Side-chain changes in a minibinder against Acetobacter FliJ

Target, the flagellar protein FliJ from Acetobacter: MPRTPLDSLLKIRRQELDEAKKLLSEALARSVMASDAVKNAEQDMVRERNAAIDLAANDQAVEAYSRWLPVGRAALDRARRSERDATAEVESCRMRVNLARSALEVAEKLAEKRAKEQQVLAEKREQAALDDLSAQKHRSPQD

Starting design, a 63-residue minibinder: SDIDDDLLEIIEASKDAFESFLAQVERMARRTGDLERARRLAREGIKVYISDMKILKKIIDSL

Predicted structure:
């Protein structure tokens, strides 16, 4: 059975929407991982500070914390930048899903309009054929 | 004969969806300063709109 060009387009638009949703799901997973990395880096900051506080009478422990702090802070800053980027990518992917959904809706309206037009044309052809048969029936066999 | 009102509504819906999407891209670009993401999104929106217009043209040409 032949397919219309609009049926092929509908399939493509549905596939594009499904792909956009998959990419959004993947971006959301990456944003969760980035958020967890921020939490881990924050916990490291808390853990090291508490260890230094517990040993505050020990000058070597305070000095060790002071040397570690720039490293811990840099790791936290990298994690926060990664989380902001992952969040921005989620927003971008949501916008692309909305775009794909709108494109599918337009294609669905076009396909519906085309189907209505084809049905009306088919009804006109059927009525014309019935009218021709009625005219043939009214001819006398003696003609 | 004149263009069907339903077809004109579909043309307008496609135009409105495209304009709304570009407005969203512009707002995101202003808020974030991320021009690279904005350019990628704008290209996707343009691609969809061109595809819609090509199909609408084929339908109009068949009337």

The site lay along FliJ's helices. Its hydrophobic stretch, including Met95, Leu99, Val106 and Leu110, ran between acidic Asp85, Glu89 and Glu91 and basic Lys109 and Lys113, with Leu9 and Arg13 alongside. The binder laid two helices against this surface. All structures and effects on binding were computed, not measured.

Trial 1 applied Ile10Tyr/Asp52Ile to the starting design, and the result was expected to be a weaker binder. In the binder's first helix, Ile10 had rested against target Leu110 and Lys113; the larger tyrosine met Leu9, Val106, Ala107 and Leu110 in a shifted pose. In the second helix, Ile52 gave up the aspartate's salt bridge to target Arg13. Either the added bulk or the lost charge could have been responsible.

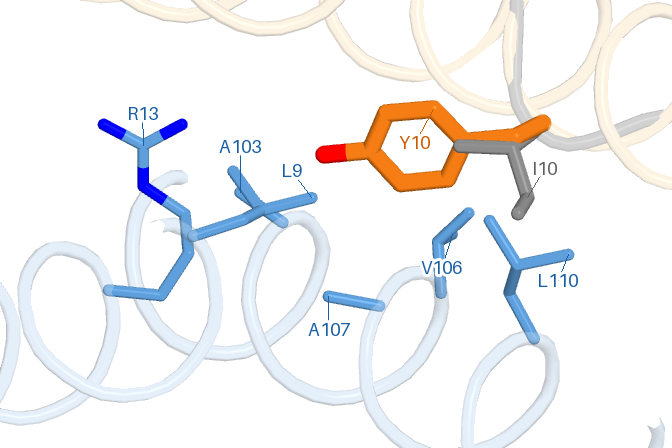
Ile10Tyr near target Leu9, Val106 and Leu110, with the old binder laid onto the new pose, the old side chain gray, the new one orange and target residues blue. These views use one predicted model apiece and draw its polar contacts as dashes; a bond that most other predictions lack is treated as absent in the text.

Trial 2, Met28Gly/Arg37Asn, also gave an expected weaker binder. Binder Arg37, in the second helix, had formed salt bridges with target Asp85 and Glu89, while Met28, in the first, only grazed target Glu91. The variant could not be placed reliably. Asparagine is short and neutral, and glycine tends to loosen helices, so both were plausible causes.

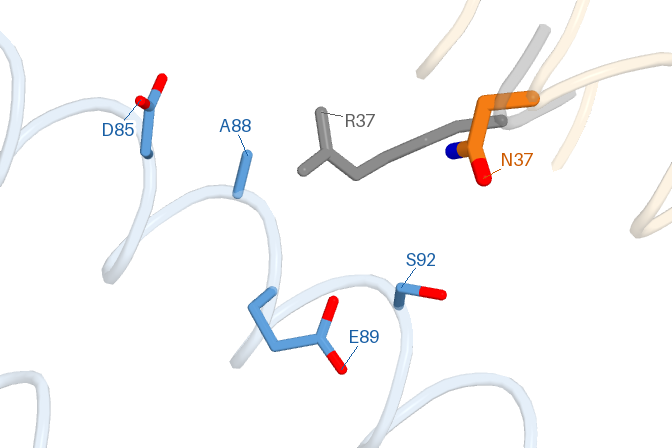
Arg37Asn beside target Asp85, Ala88 and Glu89.

With Arg31Pro/Leu41Phe in trial 3, a much weaker binder was expected. Binder Arg31 had paired with target Glu91, and Leu41, in the second helix, had nestled among target Ser92, Met95 and Arg96. No dependable pose emerged. Proline may have distorted the first helix, or the phenyl ring may have fitted poorly.

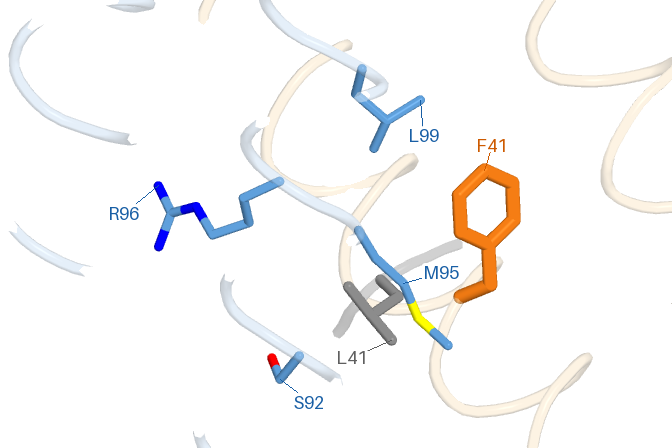
Leu41Phe among target Ser92, Met95 and Arg96.

Trial 4 combined Gln24Ala/Arg37Asn and was expected to bind much more weakly. Binder Gln24, in the first helix, had only brushed target Met95, so removing the arginine from the acidic patch was the more obvious loss. The variant's placement was too uncertain to confirm this.

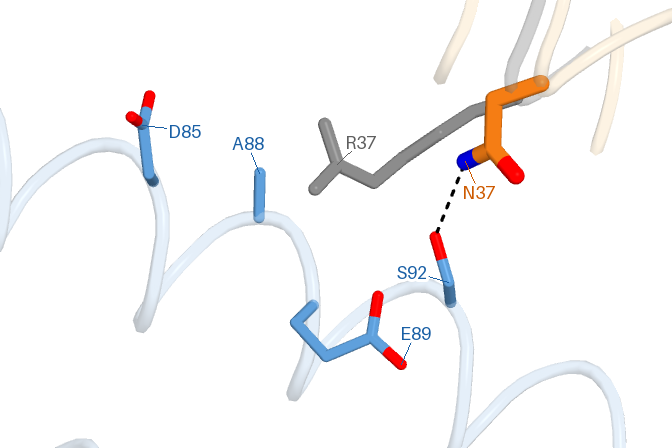
Arg37Asn with target Asp85, Glu89 and Ser92.

Phe21Leu/Val25Ala, in trial 5, was expected to make a much weaker binder. From the binder's first helix, Phe21 had covered target Met95 and Leu99, with Val25 also against Met95. Smaller side chains probably left this hydrophobic surface poorly covered, though there was no trustworthy pose to inspect.

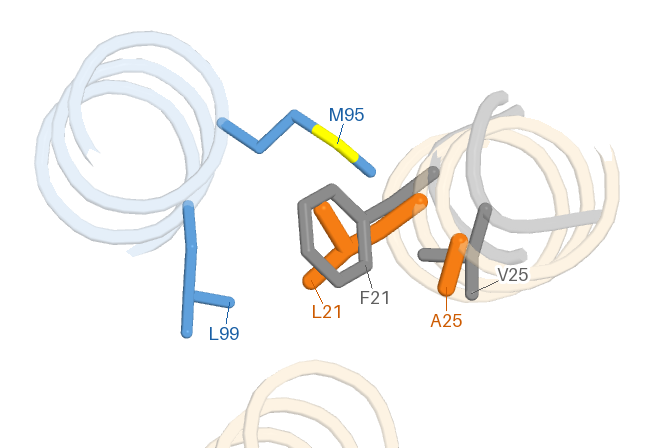
Phe21Leu/Val25Ala facing target Met95 and Leu99.

Trial 6 introduced Asp2Glu/Ser62Glu, and a stronger binder was expected. Binder position 2, in a loop, had no persistent target contact before or after, and position 62, late in the second helix, still only skimmed target Arg114. Elsewhere, binder Asp52 gained contact with target Val106. These contacts did not readily explain the gain, although glutamate suits helices and might have been attracted to the arginine. Both changes were carried forward in the new running best.

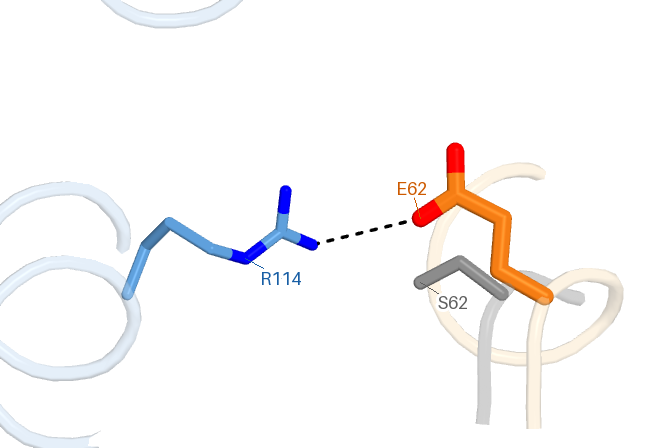
Ser62Glu near target Arg114.

In trial 7, Gln24Met/Arg37Phe was expected to be a much weaker binder than the new running best. Binder Gln24 had been peripheral, whereas Arg37 had hydrogen-bonded to the backbone of target Asp85 in addition to its salt bridges. The pose was unresolved, but a rigid, nonpolar ring seemed a poor match for that acidic surface.

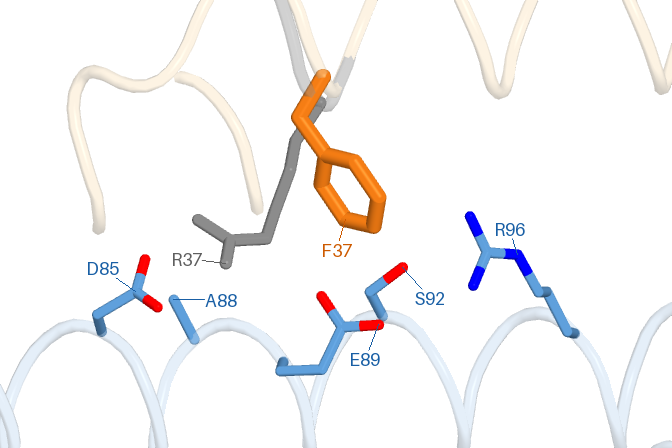
Arg37Phe near target Asp85 and Glu89, with the variant laid onto the earlier design's pose.

Trial 8 tested Leu41Ser/Glu62Asp, for which much weaker binding was expected. Binder Ser41 hydrogen-bonded to target Ser92 but lost the leucine's packing against Met95 and Arg96, and the binder shifted. Its Asp62 made no lasting contact. A small polar group apparently could not replace the leucine's hydrophobic bulk, although that change was not tested alone.

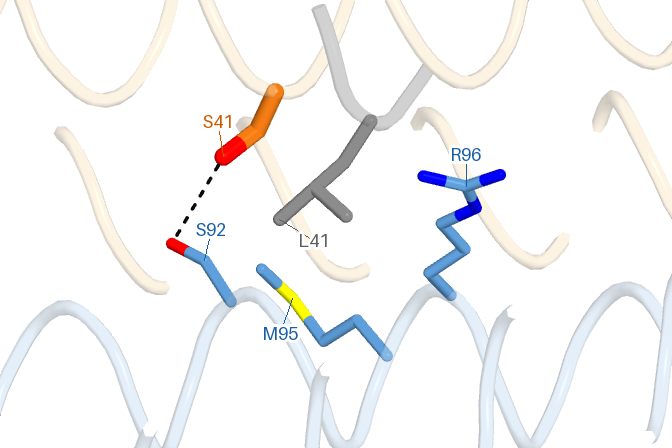
Leu41Ser beside target Ser92, Met95 and Arg96.

Arg37Phe/Leu56Trp followed in trial 9 and was expected to be a much weaker binder. It removed the arginine's salt bridges and put a large ring where Leu56, in the binder's second helix, had touched target Leu110. Without a reliable pose, the cause remained unclear.

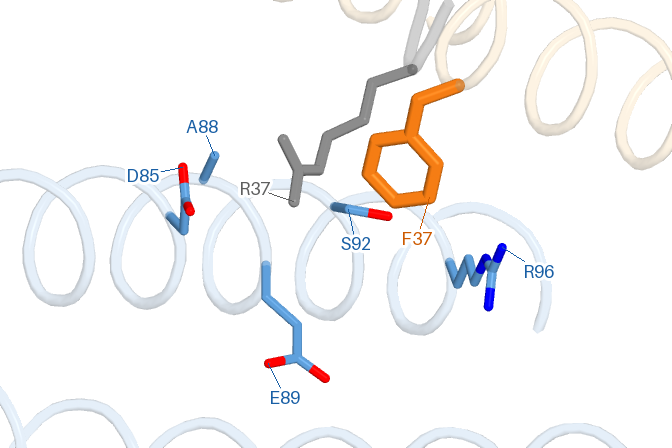
Arg37Phe with target Asp85, Glu89 and Arg96.

For trial 10, Ile10Tyr/Arg37His, the expectation was a much weaker binder. Binder Tyr10 kept target Leu110 but exchanged Lys109 and Lys113 for Val106. Binder His37 hydrogen-bonded to target Ser92 and no longer reached the acidic residues. The rings' new contacts seemingly did not make up for those lost.

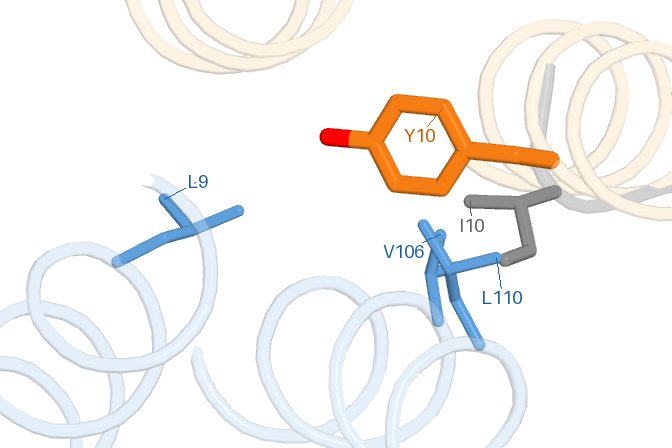
Ile10Tyr near target Leu9, Val106 and Leu110, with the old binder laid onto the new pose.

Trial 11, Arg37Met/Ile55Glu, was expected to bind about as well as the running best and was not kept. Binder Met37 leaned on target Ser92 without the salt bridges, and Glu55, in the second helix, retained the isoleucine's contact with target Leu9. Binder Gln24 gained a hydrogen bond to target Asn98. The salt bridges thus appeared dispensable in this combination, perhaps because methionine, like arginine, is long and flexible.

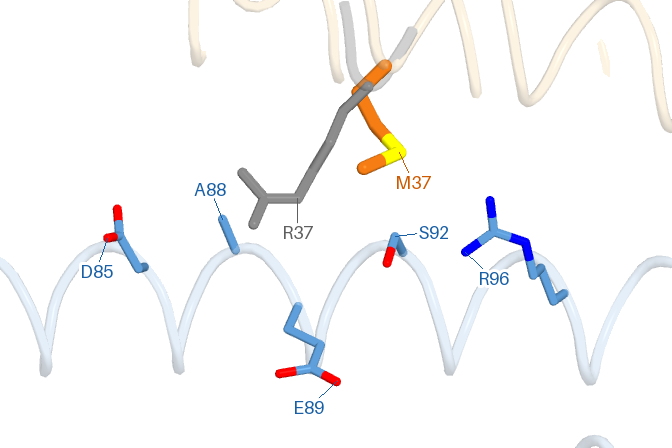
Arg37Met beside target Asp85, Glu89 and Ser92.

In trial 12, Leu41Phe/Glu62Arg was expected to produce a much weaker binder. Binder Phe41 touched target Ser92 and Arg96 but not Met95, while Arg62 found no stable partner. Binder Ile55 also lost target Leu9. The ring's shape may have been unsuitable, though the charge reversal could have contributed.

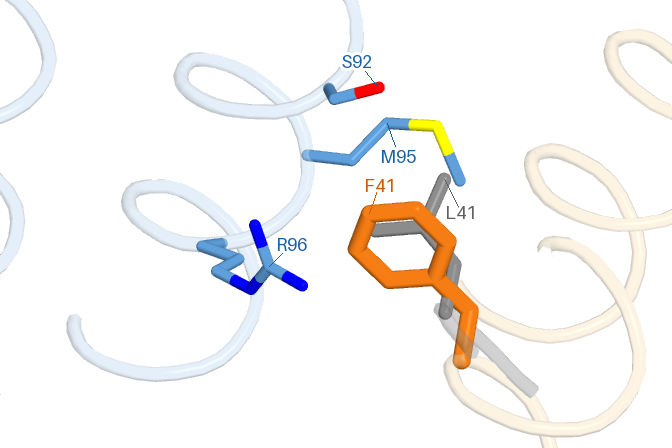
Leu41Phe facing target Ser92, Met95 and Arg96.

Trial 13 made Gln24Trp/Asp52Met, and this too was expected to bind much more weakly. Binder Trp24 spread over target Glu91, Ser92 and Met95, while Met52 left target Arg13 to lie against Ser102, Ala103 and Val106. The pose moved, and binder Asp4 lost its salt bridge to target Lys113. Extra packing apparently did not offset the lost charge pairs.

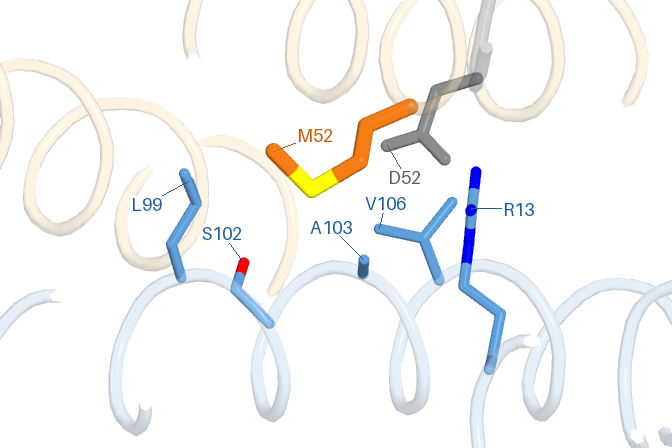
Asp52Met among target Arg13, Ser102, Ala103 and Val106.

With Met28Tyr/Ile55Met, trial 14 was expected to yield a stronger binder. Binder Met28 had rested on target Glu91; tyrosine added Ser92 and Met95 and hydrogen-bonded to the backbone of Ala88. Binder Met55 kept target Leu9 and extended to Pro5 and Leu6, a nonpolar patch suited to a longer, flexible side chain. Either change or both could have supplied the gain, and both joined the running best.

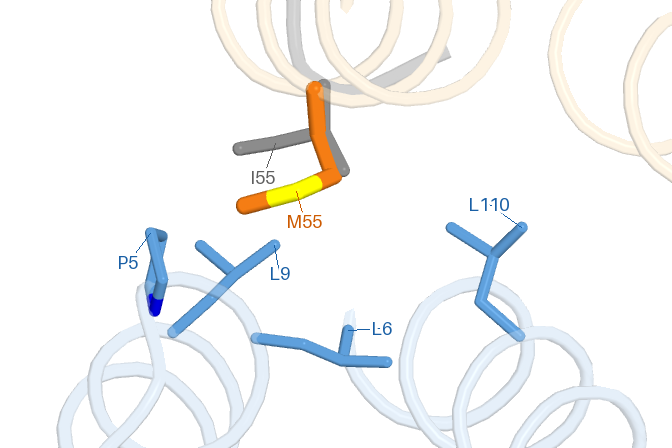
Ile55Met near target Pro5, Leu6 and Leu9.

Trial 15 added Gln24Arg/Leu41Arg to that design, and a much weaker binder was expected. Binder Arg24 hardly reached target Asn98, while Arg41 kept target Met95 but lost Ser92 and Arg96. Placing a positive charge near target Arg96 may have compounded the lost packing.

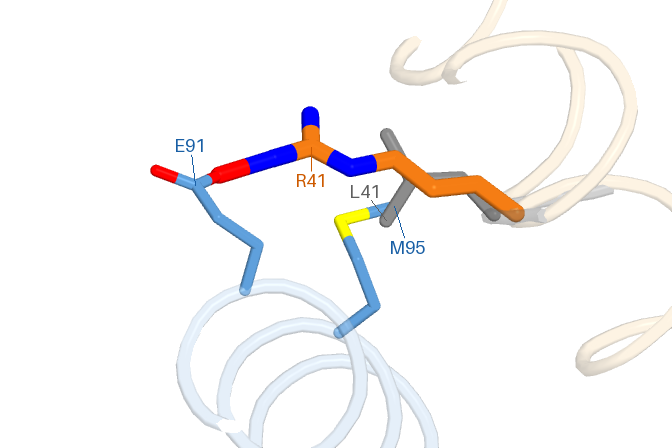
Leu41Arg near target Glu91 and Met95, with the old binder laid onto the new pose.

Ile10Val/Phe21His, in trial 16, left expected binding about the same and was not adopted. Binder Val10 held target Lys109 and Leu110 but lost Lys113, and His21 held target Leu99 but lost Met95. Keeping a branched side chain at the first position and a flat ring at the second may have preserved enough of the fit.

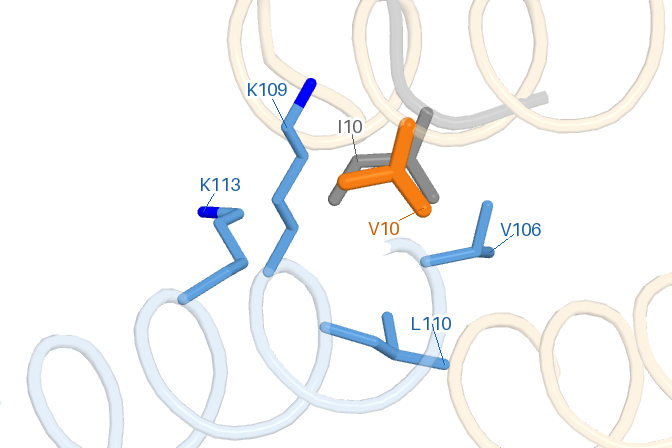
Ile10Val beside target Lys109, Leu110 and Lys113.

The best design overall came from trial 14 and carried Asp2Glu/Met28Tyr/Ile55Met/Ser62Glu. Its interface was confidently modelled, and it was expected to be a much stronger binder than the start.

Final sequence: SEIDDDLLEIIEASKDAFESFLAQVERYARRTGDLERARRLAREGIKVYISDMKMLKKIIDEL

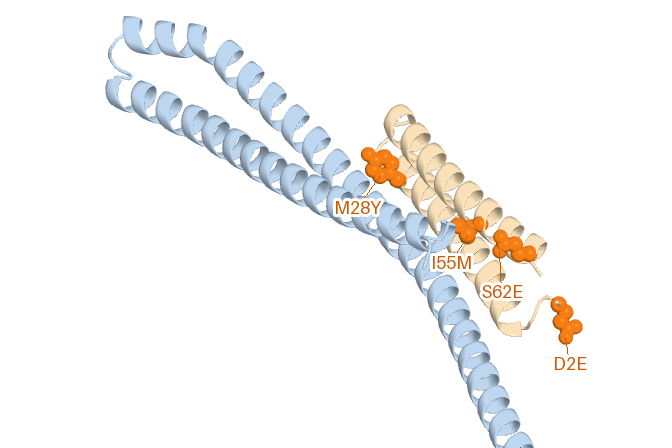
The whole final complex, with the target pale blue, the binder pale orange and the side chains of Asp2Glu/Met28Tyr/Ile55Met/Ser62Glu as orange spheres.

The predictions favored a hydrophobic center around target Met95 and Leu99, supplied by binder Phe21, Val25 and Leu41. Every variant with serine, phenylalanine or arginine at position 41 was expected to bind much more weakly, as was the one shrinking positions 21 and 25 together. Histidine at 21 was tolerated alongside valine at 10, a position where branched aliphatic side chains fared better than tyrosine. The favored additions were Tyr28 with Met55, which broadened the packing, and glutamates at 2 and 62, whose role was unclear.

Around that center, the predictions favored keeping binder Asp52 opposite target Arg13, and a long, flexible side chain at binder position 37. Arginine there paired with target Asp85 and Glu89, methionine was tolerated, and variants with asparagine, histidine or phenylalanine fared poorly. Variants with glycine or proline in the first helix, or tryptophan at 24 or 56, were also disfavored. Because every change was tested with a partner, each single-position preference remained an inference.